# Two Helices on a Bacterial Endoribonuclease: A Study in Fit and Charge

## The starting complex

The target was a bacterial endoribonuclease L-PSP, and the binder a 63-residue miniprotein built around two helices. No laboratory affinity measurement supports what follows: structures and binding outcomes alike were computed.

Target sequence: MKEIIATPDAPAAIGPYAQAVKVNDMIFVSGQLPYDPKSRQIITGDIGPQTEQVLLNIRSILEEGGAHLDDVVKVTIFMKNLGDFEAMNRVYELFFPNTETSTNLLPARSTVEVSRLPRDVDIEIEAIAIISRDYITPELF

Starting binder sequence: MRRLSRRSRRRRRRRRRRRRLLDPLYDIAMDILRIIEEDPGDEEARKAMAATKAAIAAVARMQ

Structure prediction before any mutation:
């Protein structure tokens, strides 16, 4: 069964797409830009704060869909300049921590350089999550 | 299976508590990253970052 996920706590979908689509226990999150939904402005400047805002947007969408960042299995990162890779990665690992004692599985990941992104941002990230069995049971508020 | 709401509520409560702990830690980590960018040789900032990362990872495991 296919469901649309939408939350005001992430950038509104302005166009022919949803913030995310949920199919059974899978959530496909549309590429997120470094847009702050509260200030309604694009975060510019250093890549670190931009990366943080993108990952917070993904978190908001996943939580609306009944998932968490630790349910993410695949991440694709689109960057305007791969010279920013190390700085982006230092922020990314805060959200997907890599520790010896963690039972969390890190997502599979691709990172690519692109000529241009929507609204001329420096980074866009999309994600796929798989909800645990406990989350795919229908729930009421 | 209508009775899963109790288990589901426990999971949602744990997620909210985890986020309440994570967001301040993210803020601290972002501030420390800025300090390290300005002075890469600041050993105290690097130690603080390592401790902050460990706390983030531990909170992420609180399930």
């Amino acid at each position: 069964m296919k469901e649309i996920i939408a939350t005001p706590d992430a950038p509104a979908a302005i166009g022919p797409y949803a913030q995310a689509v949920k199919v059974n226990d899978m959530i496909f999150v549309s590429g997120q830009l470094p847009y702050d939904p509260k200030s309604r402005q694009i975060i510019t400047g250093d890549i670190g704060p931009q990366t943080e805002q993108v990952l917070l947007n993904i978190r908001s969408i996943l939580e609306e869909g009944g998932a968490h960042l630790d349910d993410v299995v695949k991440v694709t990162i689109f960057m305007k300049n791969l010279g920013d890779f190390e700085a982006m990665n230092r922020v990314y690992e805060l959200f997907f921590p890599n520790t010896e004692t963690s039972t969390n599985l890190l997502p599979a990941r691709s990172t690519v350089e692109v000529s241009r992104l929507p609204r001329d941002v420096d980074i866009e990230i999309e994600a796929i999550a798989i909800i645990s069995r406990d989350y795919i049971t229908p729930e009421l508020f | 299976m209508r009775r899963l709401s109790r288990r589901s509520r426990r999971r949602r409560r744990r997620r909210r508590r985890r986020r309440r702990l994570l967001d301040p830690l993210y803020d601290i980590a972002m501030d420390i990253l800025r300090i390290i960018e300005e002075d890469p040789g600041d050993e105290e900032a690097r130690k603080a970052m390592a401790a902050t990362k460990a706390a983030i990872a531990a909170v992420a495991r609180m399930q």

In the starting model, helix 1 of the binder carried a long run of arginines. Arg18 and Arg19 formed salt bridges with the target's Asp70 and Glu63, and binder Asp23 paired with the target's Arg59. Further along, Tyr26, Ala29 and Met30 lay against an apolar patch that included the target's Leu94, Phe95 and Val91. Helix 2 added Lys53, paired with the target's Glu93, then Ile56 against Leu94 and Ala57 against Pro97 and Thr99. Each design below was compared with the reference, the best design up to that point.

## The charged rim and the apolar patch

The first design combined R19Y + E37Q + K53Y + R61I. In the reference, Arg19 bridged the target's Glu63 while lying near its Arg59, Glu37 sat close to the like-charged Asp46, Lys53 bridged Glu93, and Arg61 rested on Ser102. Carrying these four swaps, the complex was predicted to be far less stable than the reference, which was kept. The model gave no reliable placement, so no new contacts can be read. Losing two salt bridges at once may have contributed.

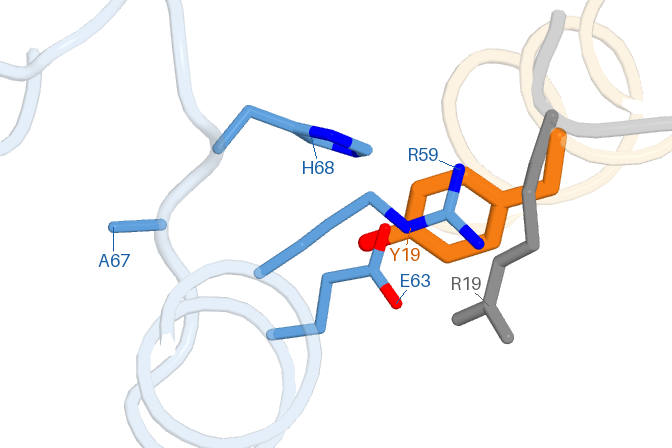
Close-up of R19Y, laid onto the earlier design's pose, with the old side chain in gray, the new one in orange and the target's Arg59, Glu63, Ala67 and His68 in blue. Throughout, dashed lines are the polar contacts of just the one model drawn; only those that persist from model to model count as bonds in the text.

The next design was R18Q + E37L. Arg18 had bridged the target's Asp70, and Glu37 had faced Asp46. The takeaway: predicted binding held steady, and the reference stayed. Gln18 only grazed the target's His68, Leu37 made no lasting contact, and binder Arg11 lost its salt bridge with Asp134. Perhaps these exposed charge pairs contributed little.

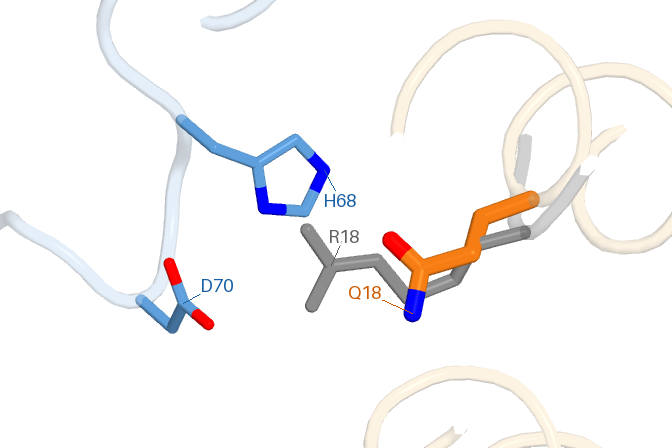
Close-up of R18Q, with the target's His68 and Asp70.

P24A + M30I + E38K + A58E followed. Only Met30 had a steady contact with the target, lying against Gly48, Pro49, Glu52 and Val91. What this variant did to predicted binding, relative to the reference, was reduce it greatly, so it was set aside. With no dependable pose, the loss cannot be assigned to one swap; the shorter, branched isoleucine may have filled Met30's site less well.

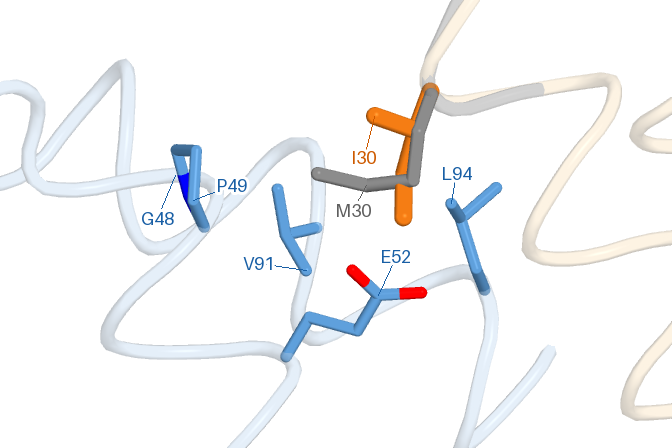
Close-up of M30I, laid onto the earlier design's pose, with the target's Gly48, Pro49, Glu52, Val91 and Leu94.

Y26W tested a single position. Tyr26, midway along helix 1, had lain against the target's Leu94 and Phe95. The swap appeared strongly detrimental to predicted binding, and tyrosine was retained. The tryptophan complex had no trustworthy pose. Since both side chains are aromatic, the larger size of tryptophan is a plausible cause.

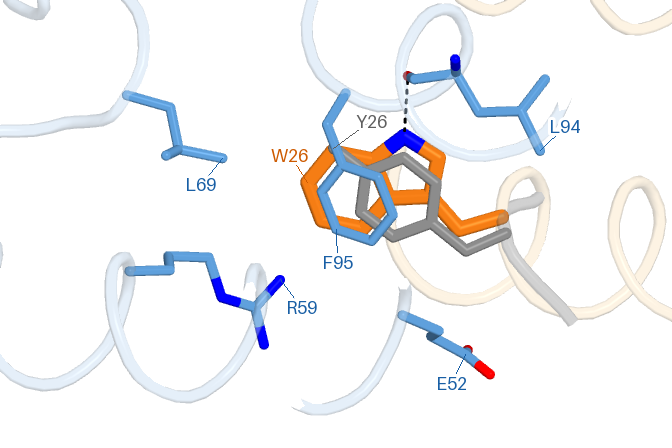
Close-up of Y26W, with the target's Glu52, Arg59, Leu69, Leu94 and Phe95.

## Where helix 1 meets Leu94

S5T + A29G paired a loop position that did not touch the target with Ala29, which rested on the target's Leu94. In this variant, the binder's predicted hold on the target was stronger, and it became the new reference. The pose shifted: Gly29 just brushed Leu94, while binder Met30 and Met49 both reached that leucine and Leu33 gained Val91. Removing a methyl group may have allowed closer packing, although the two swaps were not separated.

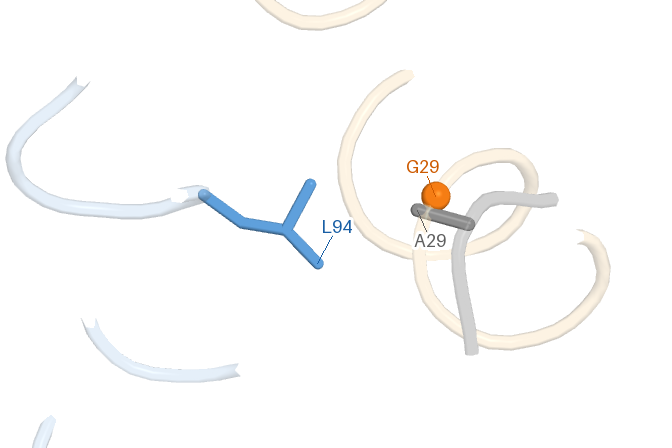
Close-up of A29G, with the target's Leu94.

R7E + R11N changed the early part of helix 1. Arg7 had no steady contact, and Arg11 made only a marginal one with the target's Gly66. The predicted affinity equaled that of the reference, which was left in place. Neither new residue held a steady contact, and Arg19 no longer lay against Glu63. The likely reason is simply that these two positions did little in this pose.

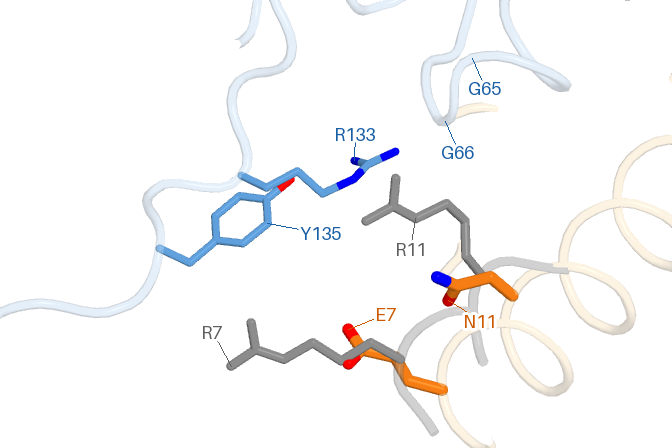
Close-up of R7E and R11N, with the target's Gly65, Gly66, Arg133 and Tyr135.

Y26M + R34K + K53F + I56L altered both helices. Tyr26 now touched the target's Leu56 and Phe95, Lys53 bridged Glu93, and Ile56 lay on Leu94 and Pro97; Arg34 had no steady contact. Carrying these swaps, the complex was predicted to be far less stable than the reference, so none was carried forward. No reliable pose emerged. Lost aromaticity at 26 and lost charge at 53 are both candidates, and the design cannot choose between them.

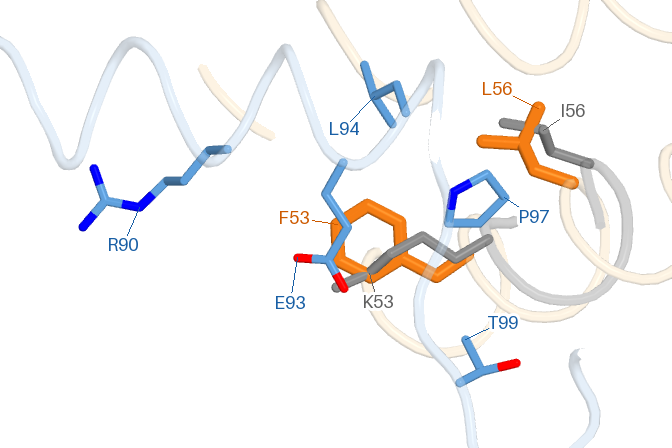
Close-up of K53F and I56L, with the target's Arg90, Glu93, Leu94, Pro97 and Thr99.

L33R + R34Q + I56R + Q63S placed arginine at two apolar contacts. Leu33 had lain against the target's Arg90, Val91 and Leu94, and Ile56 against Leu94 and Pro97; Arg34 and Gln63 made no steady contact. The takeaway: predicted binding deteriorated sharply, and the reference stood. The pose was again unreliable, but placing charge against apolar residues, and near the target's own Arg90, is a reasonable suspect.

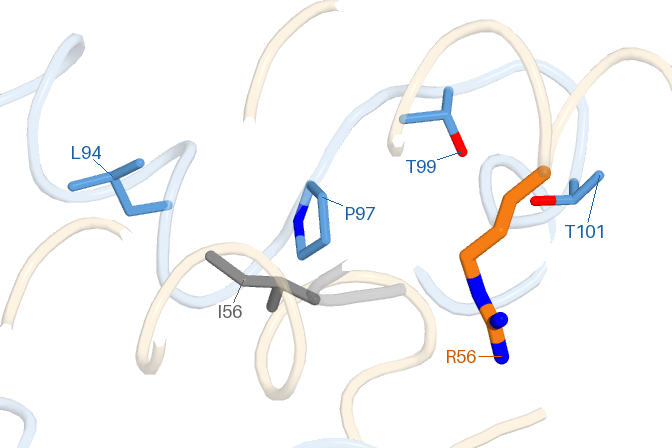
Close-up of I56R, laid onto the earlier design's pose, with the target's Leu94, Pro97, Thr99 and Thr101.

## Helix 2 beside Glu93 and Pro97

K53E isolated one charge. Lys53 had both packed against the target's Glu93 and formed a salt bridge with it. What the swap did to predicted binding, relative to the reference, was reduce it greatly, and lysine stayed. Glu53 still lay against Glu93, but now as one negative charge beside another; the hydrogen bond from binder Arg19 to Ser60 also disappeared. Repulsion is the likely reason.

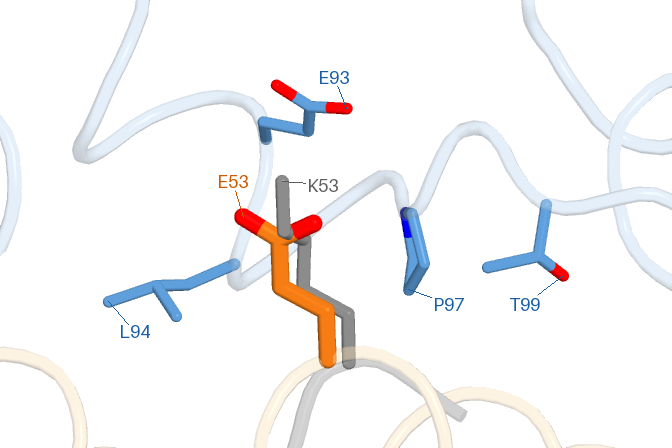
Close-up of K53E, with the target's Glu93, Leu94, Pro97 and Thr99.

I56V trimmed one carbon from a side chain that had touched the target's Leu94 and Pro97. It appeared beneficial to predicted binding and became the new reference. Val56 kept Pro97 but gave up Leu94, while binder Arg18 regained its salt bridge with Asp70 and Ala60 came to rest on the same aspartate. The smaller side chain may have let the helix settle better.

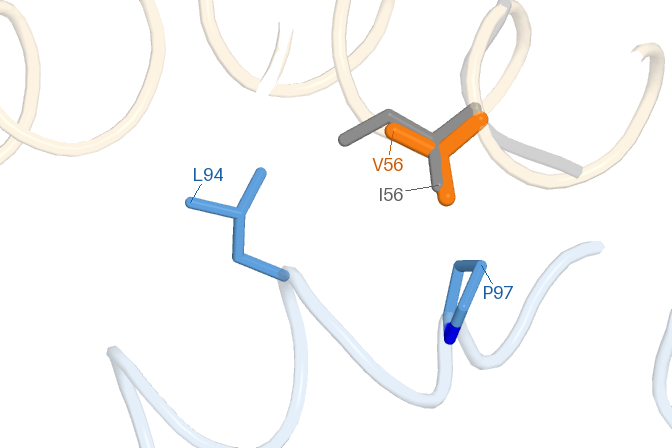
Close-up of I56V, with the target's Leu94 and Pro97.

R15Q + L22Y + K53I + A60M came next. Arg15 had packed on the target's Glu63 and bridged Glu64, Leu22 had skimmed Arg59, Lys53 had bridged Glu93, and Ala60 had touched Asp70. In this variant, the binder's predicted hold on the target was stronger, and all four swaps were carried forward. Gln15 hydrogen-bonded to the backbone of Glu63, Tyr22 still only skimmed Arg59, Ile53 packed on Glu93 and Pro97, and Met60 reached Asp70, Pro97 and Leu105. Added apolar contact around Pro97 may outweigh the lost salt bridges, but the four effects were not isolated.

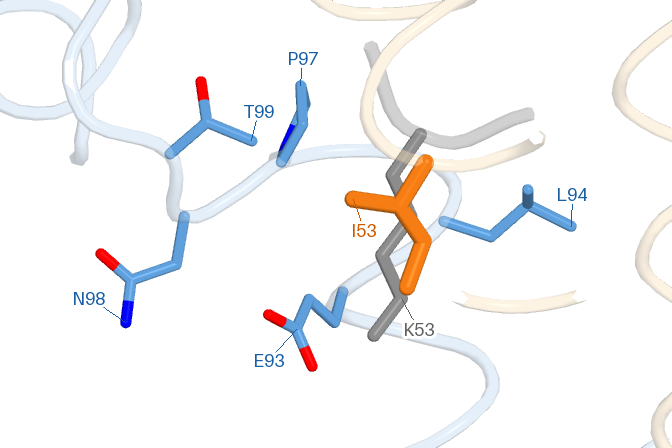
Close-up of K53I, with the target's Glu93, Leu94, Pro97, Asn98 and Thr99.

T52E + V56F returned to this helix. Thr52 had grazed the target's Leu94, and Val56 had rested on Pro97. The predicted affinity trailed that of the reference by a wide margin, so the reference was unchanged. No dependable pose was available. Phenylalanine's bulk at 56 may have been too much, though the new charge at 52 could also have contributed.

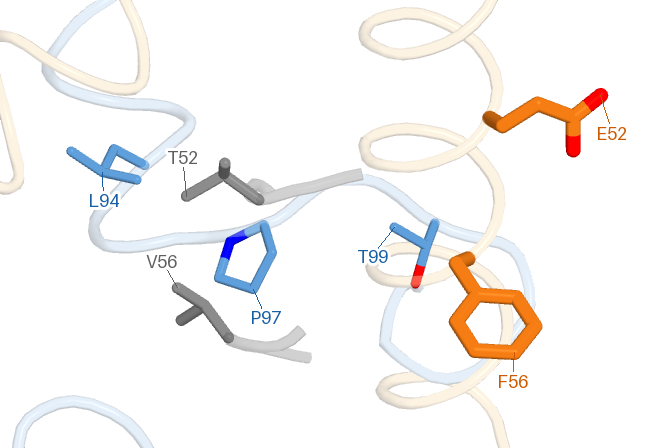
Close-up of T52E and V56F, laid onto the earlier design's pose, with the target's Leu94, Pro97 and Thr99.

## The middle of helix 1 and its polar edge

Q15R + Y26R joined two arginines. Gln15 had hydrogen-bonded to the backbone of the target's Glu63, and Tyr26 had lain on Leu94 and Phe95. Carrying both swaps, the complex was predicted to be far less stable than the reference, which was retained. Arg15 kept its predecessor's contacts. Arg26 bridged Glu52 and touched Leu56 and Phe95, but lost Leu94 and sat near the like-charged Arg59. A new salt bridge apparently did not make up for the aromatic ring.

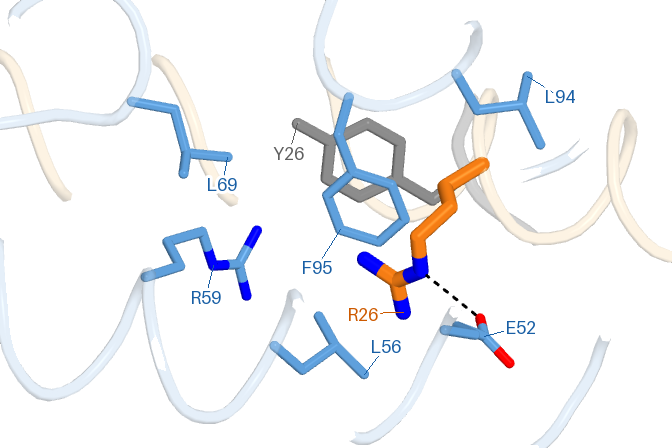
Close-up of Y26R, with the target's Glu52, Leu56, Arg59, Leu69, Leu94 and Phe95.

R18K + R19Y + E37D + Q63I changed the polar edge. Arg18 had hydrogen-bonded to the target's His68 and bridged Asp70; Arg19 had hydrogen-bonded to Ser60 and bridged Glu63; Glu37 had faced Asp46, and Gln63 had touched nothing steadily. The takeaway: predicted binding deteriorated sharply, and the reference was kept. The pose shifted. Lys18 lost its contacts, Tyr19 merely packed on Arg59 and Glu63, and Asp37 gained a salt bridge with Arg90. Loss of the arginines' polar contacts is the likeliest explanation.

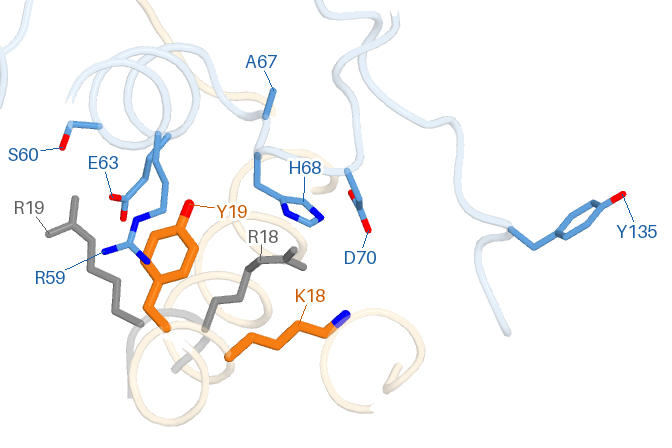
Close-up of R18K and R19Y, with the target's Arg59, Ser60, Glu63, Ala67, His68, Asp70 and Tyr135.

R14E + R19Q + M49P + A57P touched both helices. Arg14 had brushed the target's His68, Arg19 had held Ser60 and Glu63, Met49 had lain on Leu94, and Ala57 on Pro97 and Thr99. What this variant did to predicted binding, relative to the reference, was reduce it greatly; nothing was adopted. There was no reliable pose. Two prolines within helix 2 probably disturbed the helix itself.

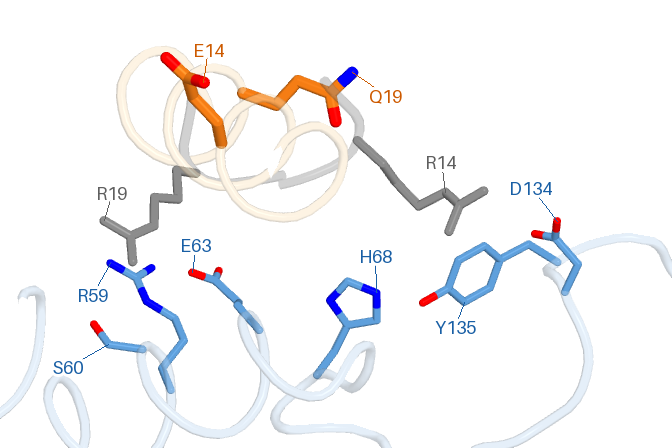
Close-up of R14E and R19Q, laid onto the earlier design's pose, with the target's Arg59, Ser60, Glu63, His68, Asp134 and Tyr135.

## The loop from Pro97 to Ser102

Y22I + A57R enlarged a small residue facing this loop. Tyr22 had skimmed the target's Arg59, and Ala57 had nestled against Pro97 and Thr99. The pair appeared detrimental to predicted binding, and the reference remained. Ile22 still skimmed Arg59. Arg57 reached Pro97, Ser102 and Leu105, yet binder Met30 lost Leu94 and Met60 lost Asp70. The larger side chain may have gained its contacts at its neighbors' expense.

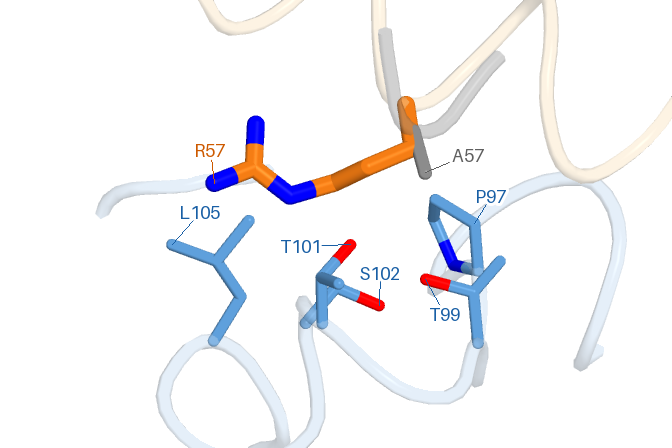
Close-up of A57R, with the target's Pro97, Thr99, Thr101, Ser102 and Leu105.

R19K + D23N + V56L + A57K followed. Arg19 had held the target's Ser60 and Glu63, Asp23 had bridged Arg59, Val56 had packed on Pro97, and Ala57 on Pro97 and Thr99. In this variant, the binder's predicted hold on the target was far weaker, and the reference was untouched. Without a trustworthy pose, the cause stays open; losing the negative charge at 23 is one possibility.

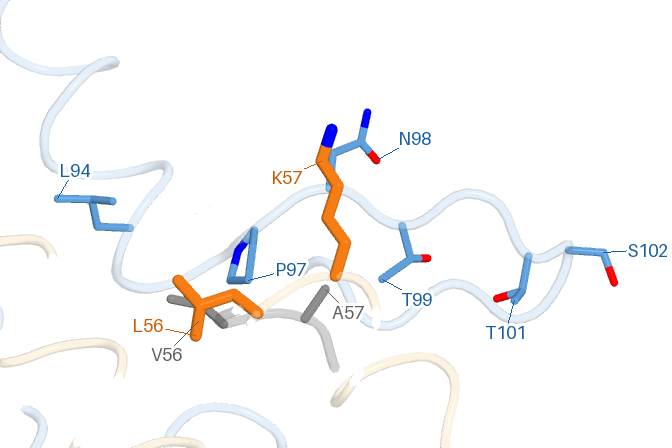
Close-up of V56L and A57K, with the target's Leu94, Pro97, Asn98, Thr99, Thr101 and Ser102.

G29R + E37H put a long, charged side chain where Gly29 had just brushed the target's Leu94, and replaced Glu37, which had sat near Asp46. The predicted affinity trailed that of the reference by a wide margin, so both original residues stayed. No dependable pose resulted. Arginine's bulk at 29 is the more likely problem, though the swaps were not separated.

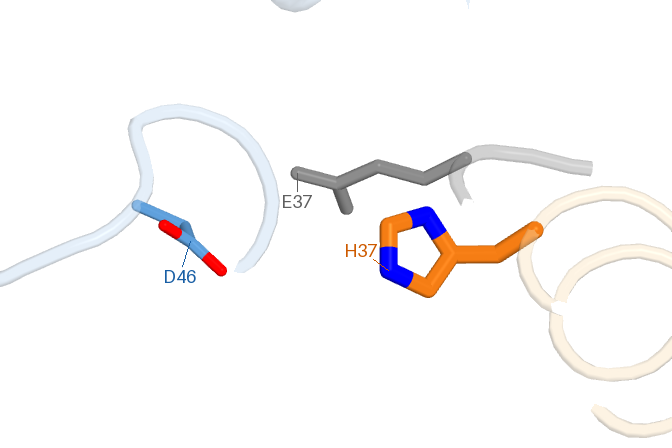
Close-up of E37H, laid onto the earlier design's pose, with the target's Asp46.

D23T + R61V removed two charges. Asp23 had bridged the target's Arg59, and Arg61 had hydrogen-bonded to and packed on Thr101. Carrying these swaps, the complex was predicted to be less stable than the reference, which was kept. Thr23 retained a hydrogen bond to Arg59, and Val61 lay on Thr101 and Ser102. Weaker polar pairing is the probable reason, with the two shares unresolved.

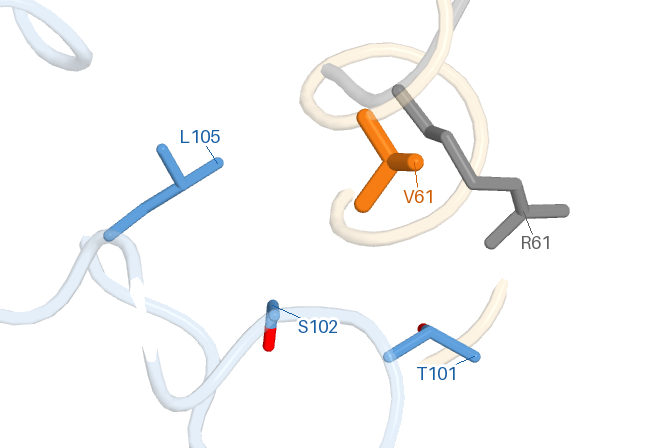
Close-up of R61V, with the target's Thr101, Ser102 and Leu105.

## The final complex

The overall best was therefore the design that introduced R15Q + L22Y + K53I + A60M on top of S5T, A29G and I56V. Its predicted binding was far better than that of the starting design.

Final binder sequence: MRRLTRRSRRRRRRQRRRRRLYDPLYDIGMDILRIIEEDPGDEEARKAMAATIAAVAAVMRMQ

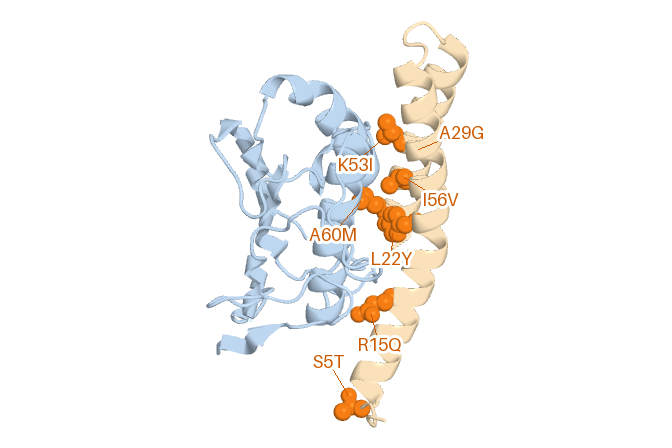
The whole final complex, with the target in pale blue, the binder in pale orange and the side chains that differ from the start shown as orange spheres.

## What this target wants from a binder

The predictions favor an apolar core around the target's Leu94, Phe95 and Pro97, framed by selective polar contacts. Tyrosine at 26 is the clearest requirement: tryptophan alone was strongly unfavorable, and methionine and arginine appeared only in designs that lost. Leu33 and Met30 also belong to this core, though their replacements were never tested alone.

Close packing calls for small residues at certain points. Valine at 56 was favored over isoleucine in a direct comparison, while leucine, phenylalanine and arginine there occurred only in losing combinations. Glycine at 29 and alanine at 57 fit the same pattern, with less certainty. At 53, facing Glu93 and Pro97, lysine and isoleucine both served, but glutamate should be avoided. Methionine at 60 adds apolar reach, though its gain came as part of a group.

On the polar edge, the predictions favor Arg19 for Ser60 and Glu63, Asp23 for Arg59, and Arg61 for Thr101; every design that replaced one of them lost, always alongside other swaps. Not every charge matters equally: changes at 7 and 11 together, and at 18 and 37 together in the starting design, cost nothing noticeable. The safest course is to protect the tyrosine, keep the tight spots small, and avoid setting like charges face to face.